# Substitutions in an antibody Fv against agglucetin subunit alpha-1

Target, snaclec agglucetin subunit alpha-1 from Deinagkistrodon acutus: DVDCLPGWSAYDQSCYRVFKLLKTWDDAEKFCTERPKGGHLVSIESAGERDFVAQLVSENKQTDNVWLGLKIQSKGQQCSTEWTDGSSVSYENFSEYQSKKCFVLEKNTGFRTWLNLNCGSEYAFVCKSPP

Starting Fv: VH: QVQLVQSGAEVKKPGASVKVSCKASGYTFTDSLIHWVRQAPGQGLEWMGYINANSGKTSYHQNFKDRVTMTRDTSISTAYMELSRLRSDDTAVYYCARSEFYISRPGYFDIWGQGTTVTVSS VL: DIVMSQSPSSLSASVGDRVTITCKSSQSLLSKFFFLDLLAWYQQKPGKSPKLLIYWASTRASGVPDRFSGSGSGTDFTLTISSLQPEDFATYYCQQALKGFTFGQGTKLEIK

Predicted structure:
């Protein structure tokens, strides 16, 4: 694995850290990007990464949902996610909640699934950065 | 107690319509999708569609989209399924069922109504 | 529609037997959005509504006895009852939730 800054945990080719500060999605993303190496709210690109992030969040004793680096965006007549486009049922549900465009890792599933909520709510978050 | 309670059995003639109700209790109705699933005598389960209890938005299986209308009344936590232009092969038990928790979650049906028998005969 | 095929259509077994029921889908049920197989199993007794047993292919629903387990991934899934009890004689259905919702045709489990 790679070397990460103190307080950051390594998985594969990335570094991760849970921040217990409660922020809106936009403020959390801004917080993550202010790292010198271009951090962001955590993205999840595999089942292994999901399990690692879920464990990391649990080890940090989070008792509520935690922001994920996934946001629904509309371009013209279409909606899309910023990193993945999953099952057909989930896509249809995205369009029904115009005010709920930002995703959290769900406490109730041990942070192994995610759902869309109002972006103005305040939650803890996970930053993901290159080494 | 979380439950879905459906209206009573119906006997209809071909060409008529039937409207089945499904009343939710013990949870926040508007946090769910309400699905309708039917089962003809001696046959398996056939998904018909769902309604989002919050928004009222529907999604119907292609086989039913021309004849089914799903609605809900949030003030009494009740969903409805209306099937029109009934035929003898619409004779079945009609179930309502809840998808657990949140709209964007992978769908499985954790709570089912008791079923409503609809008999279509001349 | 994703076609769900169950095998066998029916079987007879005795109390205490280990029973397996298979379910095959016409395409992978792995959600790339959640990285979970979107497959559920239901039990239905005569005259009763279905009861959820397993979701996400292998997660046991609340209150479901440990003798029920689900396994498999992609297109091939199995429901196992490790030691059959008298109350387990029922019809079992698999159900996919990746594209719409479709059920397998059912597997009737009867007492021998």
């Amino acid at each position: 694995d790679v070397d990460c800054l103190p307080g950051w945990s390594a998985y594969d080719q990335s570094c991760y850290r849970v921040f217990k500060l409660l922020k809106t999605w936009d403020d959390a993303e801004k917080f993550c990007t202010e790292r010198p190496k271009g951090g962001h709210l955590v993205s999840i690109e595999s089942a292994g990464e999901r399990d690692f992030v879920a464990q990391l969040v649990s080890e940090n004793k989070q008792t509520d949902n935690v922001w994920l680096g996934l946001k629904i965006q509309s371009k013209g007549q279409q909606c899309s996610t910023e990193w993945t486009d999953g099952s057909s049922v989930s896509y249809e549900n995205f369009s029904e909640y115009q005010s709920k465009k930002c995703f959290v890792l769900e406490k109730n599933t041990g942070f192994r699934t995610w759902l869309n909520l109002n972006c103005g709510s305040e939650y803890a978050f996970v930053c993901k950065s290159p080494p | 107690q979380v439950q879905l309670v459906q209206s009573g059995a119906e006997v209809k003639k071909p060409g008529a319509s039937v409207k089945v109700s499904c009343k939710a209790s013990g949870y926040t109705f508007t946090d769910s999708l309400i699905h309708w699933v039917r089962q003809a005598p001696g046959q398996g389960l056939e998904w018909m569609g769902y309604i989002n209890a919050n928004s009222g938005k529907t999604s119907y299986h292609q086989n039913f989209k021309d004849r089914v209308t799903m609605t809900r009344d949030t003030s009494i936590s009740t969903a409805y399924m209306e099937l029109s232009r009934l035929r003898s092969d619409d004779t079945a038990v009609y179930y309502c069922a809840r998808s657990e928790f949140y709209i964007s979650r992978p769908g499985y049906f954790d709570i089912w109504g008791q079923g409503t028998t609809v008999t279509v005969s001349s | 529609d994703i076609v769900m095929s169950q095998s066998p259509s029916s079987l007879s077994a005795s109390v205490g037997d280990r029973v397996t029921i298979t379910c095959k889908s016409s395409q992978s049920l792995l959600s790339k959005f959640f990285f979970l197989d979107l497959l559920a199993w239901y039990q239905q007794k005569p005259g009763k509504s279905p009861k959820l047993l397993i979701y996400w292919a292998s997660t046991r629903a609340s209150g479901v006895p440990d003798r029920f387990s689900g396994s498999g991934s992609g297109t091939d899934f199995t429901l196992t009852i490790s030691s059959l009890q008298p109350e387990d004689f029922a019809t079992y259905y698999c159900q996919q939730a990746l594209k719409g919702f479709t059920f397998g045709q059912g597997t009737k489990l009867e007492i021998k």

The target site combined a hydrophobic patch (L70, W83, Y91, F94, F103, W114) with the largely polar loop running from E92 to K100. Binder residues are marked HC (heavy chain) or LC (light chain) and numbered sequentially along each chain, without an antibody numbering scheme.

All structures and outcomes came from comparing computed models, and none was measured. The starting Fv, which could not be placed reliably on the target, served as the first lead.

## HC R105->E

The model suggested that HC R105->E left affinity as poor as the current lead's. Reversing this CDR-H3 charge produced no reliable binding mode, and the substitution was dropped.

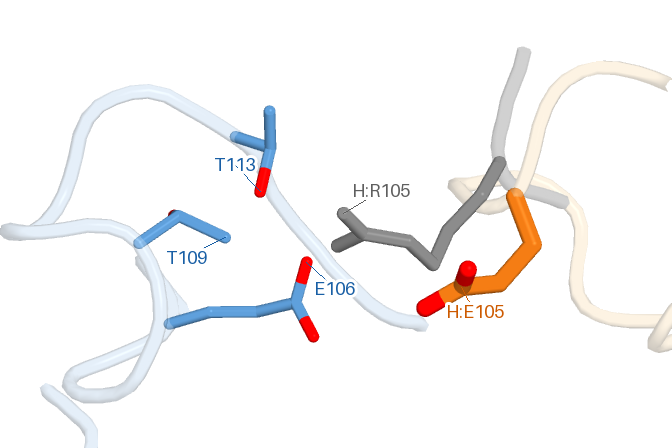
HC R105->E with target E106, T109 and T113, showing the old side chain in gray, the new one in orange and target residues in blue. Throughout, dashed lines are the polar contacts of just the one model drawn; some don't hold up in repeat predictions, and the text doesn't count them.

## HC K57->G, HC R105->G, HC P106->T and LC F34->L

This mutant's predicted engagement remained as weak as the current lead's. It removed positive charges from CDR-H2 and CDR-H3, replaced a proline and trimmed a CDR-L1 aromatic without settling on the target. Nothing was kept.

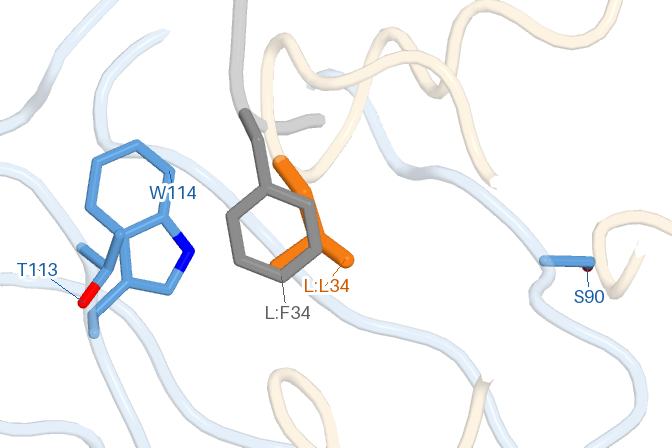
LC F34->L with target S90, T113 and W114.

## HC N52->V, HC R105->G, LC L38->F and LC K99->S

Note on this combination: predicted affinity stayed equally poor. Less positive charge and more hydrophobic surface across the loops still gave no dependable placement, so the current lead stood.

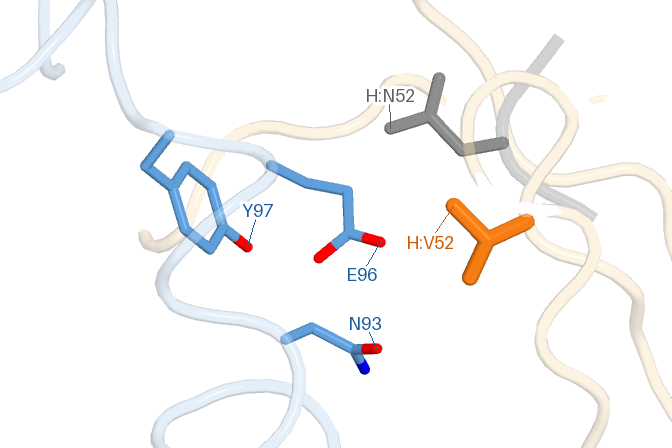
HC N52->V with target N93, E96 and Y97.

## LC W56->T

Modelling suggested that LC W56->T left affinity where it was. Exchanging the bulky CDR-L2 indole for a small polar group yielded no trustworthy contacts, and the mutant was set aside.

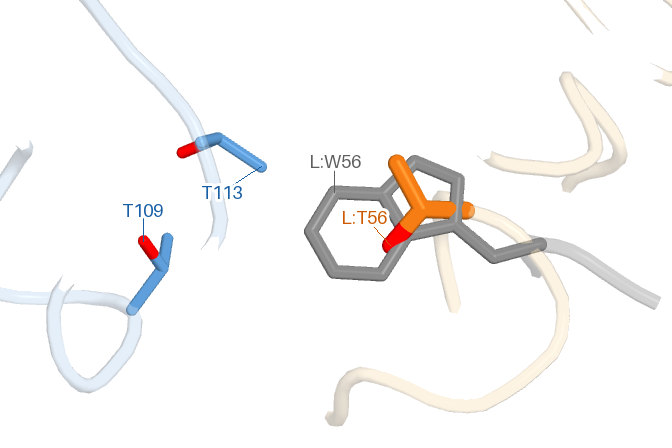
LC W56->T with target T109 and T113.

## HC S104->T

The HC S104->T mutant's engagement was predicted to remain poor. Threonine kept the CDR-H3 hydroxyl and added a methyl group, but placement stayed uncertain and the starting Fv remained the current lead.

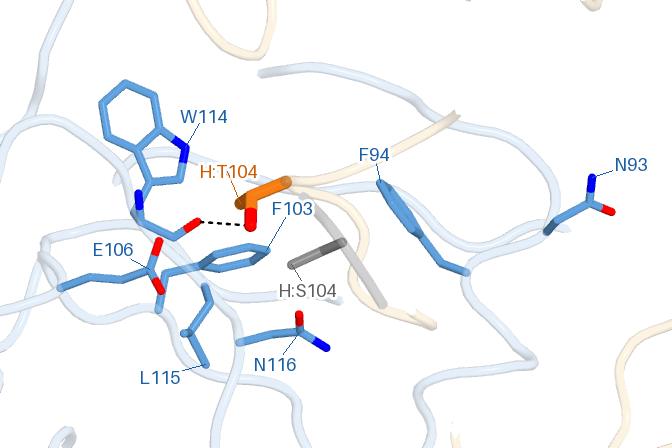
HC S104->T with target residues including F94, W114, L115 and N116.

## HC F101->L

Note on HC F101->L: it improved predicted affinity, and the mutant became the current lead. The Fv now adopted a defined position, although the leucine made no consistent target contact. Direct contacts therefore did not explain the gain; a smaller side chain may have let CDR-H3 take a more suitable shape.

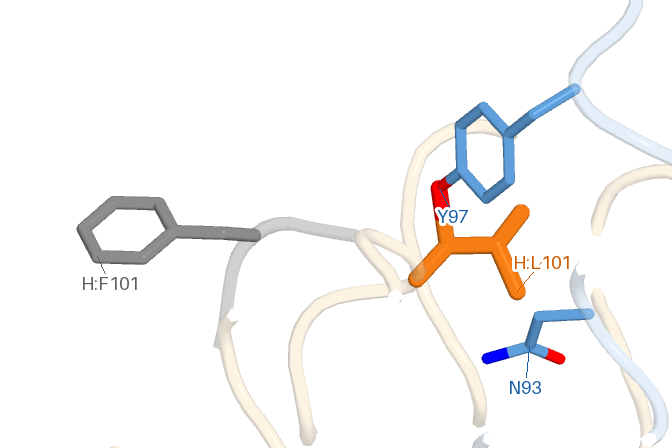
HC F101->L with target N93 and Y97, the old binder laid onto the new pose.

## HC A53->P

The model suggested that HC A53->P lowered affinity, and it was dropped. The CDR-H2 alanine had made no lasting contact, yet with proline the Fv lost its defined position. Proline restricts the backbone and may have distorted the loop.

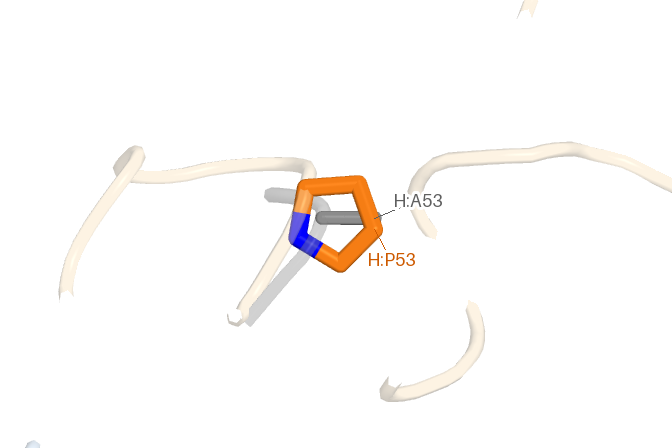
HC A53->P, the old binder laid onto the new pose, with no target residue close enough to draw.

## LC F34->Y

The LC F34->Y mutant's predicted engagement faded, so the current lead stood. The CDR-L1 phenylalanine had grazed target R50 and W114, whereas tyrosine left no reliable binding mode. Its added hydroxyl may have been hard to accommodate beside the hydrophobic patch.

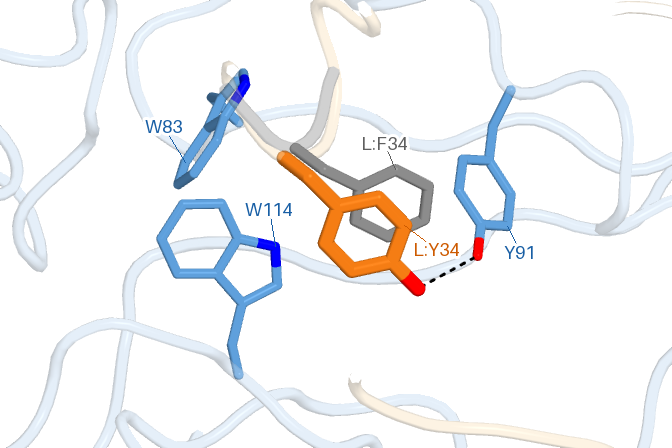
LC F34->Y with target W83, Y91 and W114.

## HC K57->Y, HC S99->A, HC P106->T and LC F34->L

Note on this set: it improved predicted affinity, and all four substitutions entered the current lead. In CDR-H2, HC Y57 rested against target E96, replacing the lysine's salt bridge. In CDR-H3, HC T106 gained contact with target F94, while HC A99, like the serine, had no steady partner. LC L34 settled against target W114, which phenylalanine had only brushed.

Elsewhere, HC N52 gained packing against target E96, and HC S104 lost it against target L115. A closer fit to the target's aromatics may have helped, but no substitution could be credited alone. HC P106->T and LC F34->L had earlier been part of a combination that brought no gain.

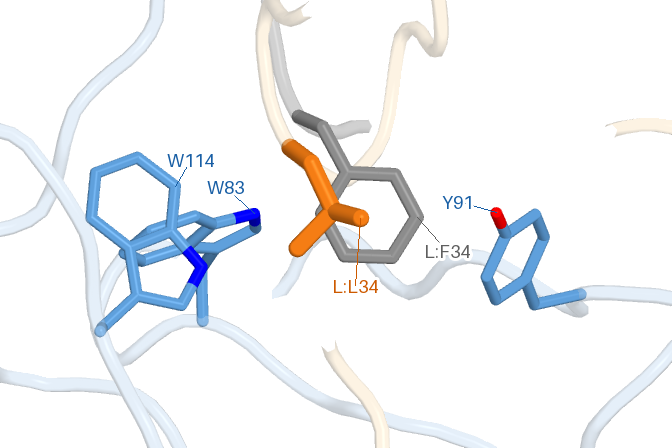
LC F34->L with target W83, Y91 and W114.

## HC N52->V, HC T106->A, LC K99->S and LC F101->Y

The model suggested that these substitutions left affinity about where it was, and none was kept. HC V52 still lay against target E96 but lacked asparagine's hydrogen bond. HC A106 gave up target F94 and only grazed Y97. In CDR-L3, LC S99 lost faint contacts with target E92 and N93, and LC Y101 lost packing against N93.

The Fv shifted, and HC I103 left target F94 and N116. New hydrogen bonds, from HC Y50 to target E96 and HC N54 to target Q98, may have offset the losses.

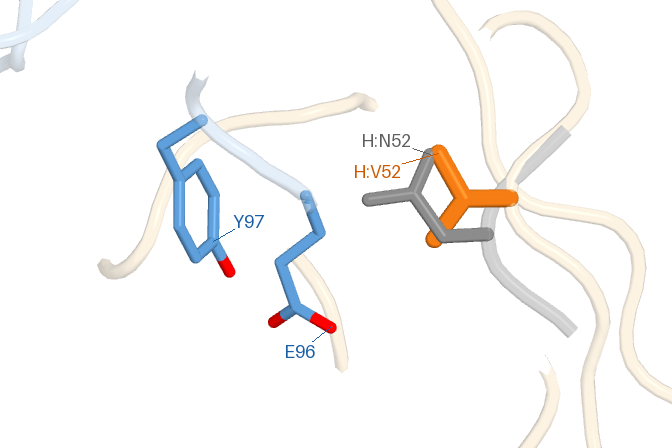
HC N52->V with target E96 and Y97.

## HC Y57->G, HC L101->G, HC T106->P and LC K32->S

This mutant's predicted engagement fell sharply, and it was discarded. HC G57 lost the contact with target E96, and HC P106 traded packing against target F94 for a light touch on N93. HC G101 formed a backbone hydrogen bond to target Y97, whereas leucine had skimmed Q98 and N116. LC S32 newly grazed target S90.

HC D31 gained a salt bridge to target K100, but HC N52 moved from target E96 to S95 and HC I103 lost packing against target N116. The glycines may have loosened the loops, although the individual effects could not be separated.

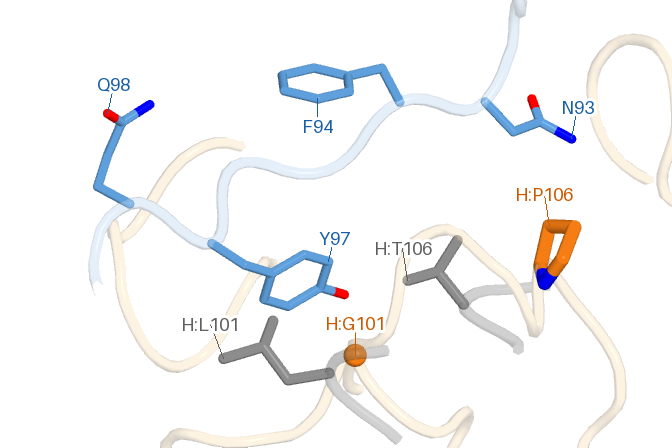
HC L101->G and HC T106->P with target N93, F94, Y97 and Q98.

## HC N54->E

Note on HC N54->E: it slightly improved predicted affinity and joined the current lead. The CDR-H2 asparagine had lacked a steady partner, while glutamate hydrogen-bonded to target S99, plausibly through its longer reach. HC D31 also gained a salt bridge to target K100.

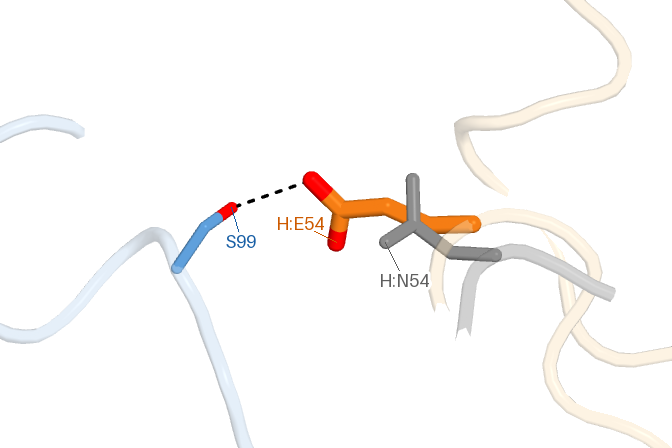
HC N54->E with target S99.

## LC F101->Y

The model suggested that LC F101->Y left affinity roughly unchanged, and it was not kept. The CDR-L3 ring still lay against target N93 and added a hydrogen bond to it. The HC also gained contacts with target E96 and Q98. However, backbone hydrogen bonds from LC F35 to target R50 and LC G100 to target N93 disappeared, perhaps cancelling the benefit.

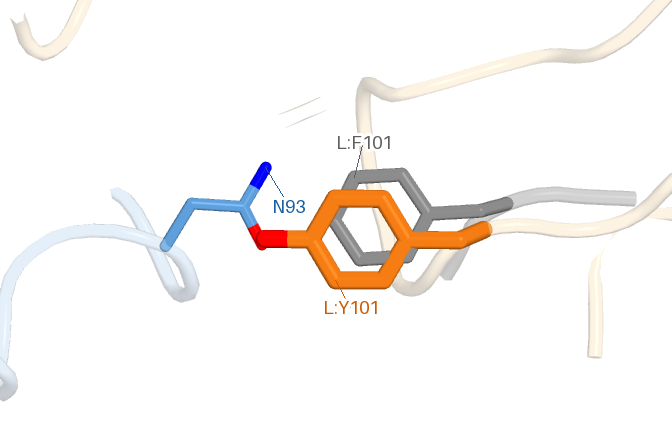
LC F101->Y with target N93.

## HC G107->H

The HC G107->H mutant's predicted engagement strengthened, making it the current lead. The CDR-H3 histidine only brushed target N93, where glycine had made no steady contact, so the effect was probably indirect. HC E54 gained packing against target Q98, and HC E54 and HC S55 hydrogen-bonded to the target backbone at S99 and Y97, respectively. Meanwhile, HC Y57 lost target E96, and LC F33 lost target T81 and F103.

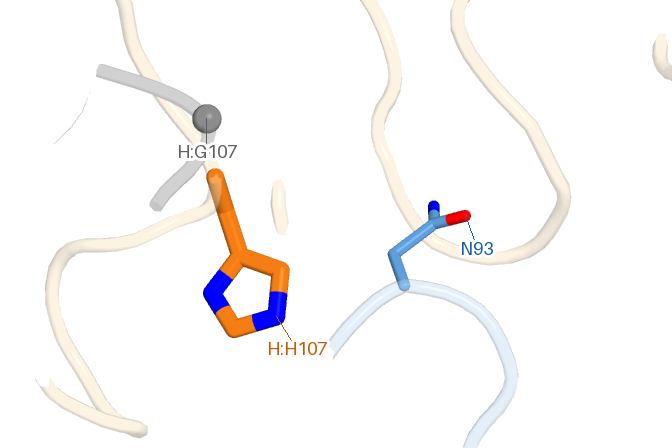
HC G107->H with target N93.

## Resulting design

The best design carried HC N54->E, K57->Y, S99->A, F101->L, P106->T and G107->H, plus LC F34->L. It was predicted to bind far better than the start, with moderate confidence in its interface.

Final Fv: VH: QVQLVQSGAEVKKPGASVKVSCKASGYTFTDSLIHWVRQAPGQGLEWMGYINAESGYTSYHQNFKDRVTMTRDTSISTAYMELSRLRSDDTAVYYCARAELYISRTHYFDIWGQGTTVTVSS VL: DIVMSQSPSSLSASVGDRVTITCKSSQSLLSKFLFLDLLAWYQQKPGKSPKLLIYWASTRASGVPDRFSGSGSGTDFTLTISSLQPEDFATYYCQQALKGFTFGQGTKLEIK

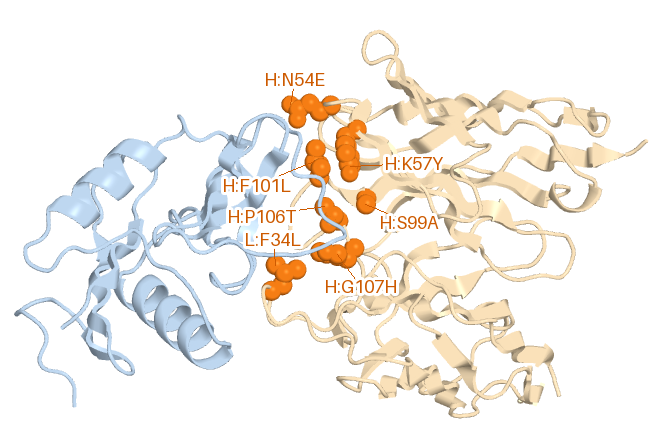
The whole final complex, with the target in pale blue, the binder in pale orange and side chains that differ from the start as orange spheres.

## What the predictions favored

The predictions favored hydrophobic side chains around target W114, supplied by HC I103 and LC F33, L34 and F35. HC I103 also covered target Y91, F94 and F103, while HC T106 met target F94 and HC Y102 met target K100 and L115.

The polar loop suited hydrogen-bonding partners: HC N52, E54 and S55 along target S95 to S99, and the CDR-L3 backbone at target N93. Acidic HC D31 and basic HC R105 paired with target K100 and E106, respectively. Many of these roles rested on modelled contacts alone.

Single substitutions supported leucine over phenylalanine at HC 101, histidine over glycine at HC 107 and, slightly, glutamate at HC 54. The predictions argued against proline at HC 53, tyrosine at LC 34, and the combination that included glycines at HC 57 and 101. An added hydrogen bond, as at LC 101, brought no predicted advantage when others were lost.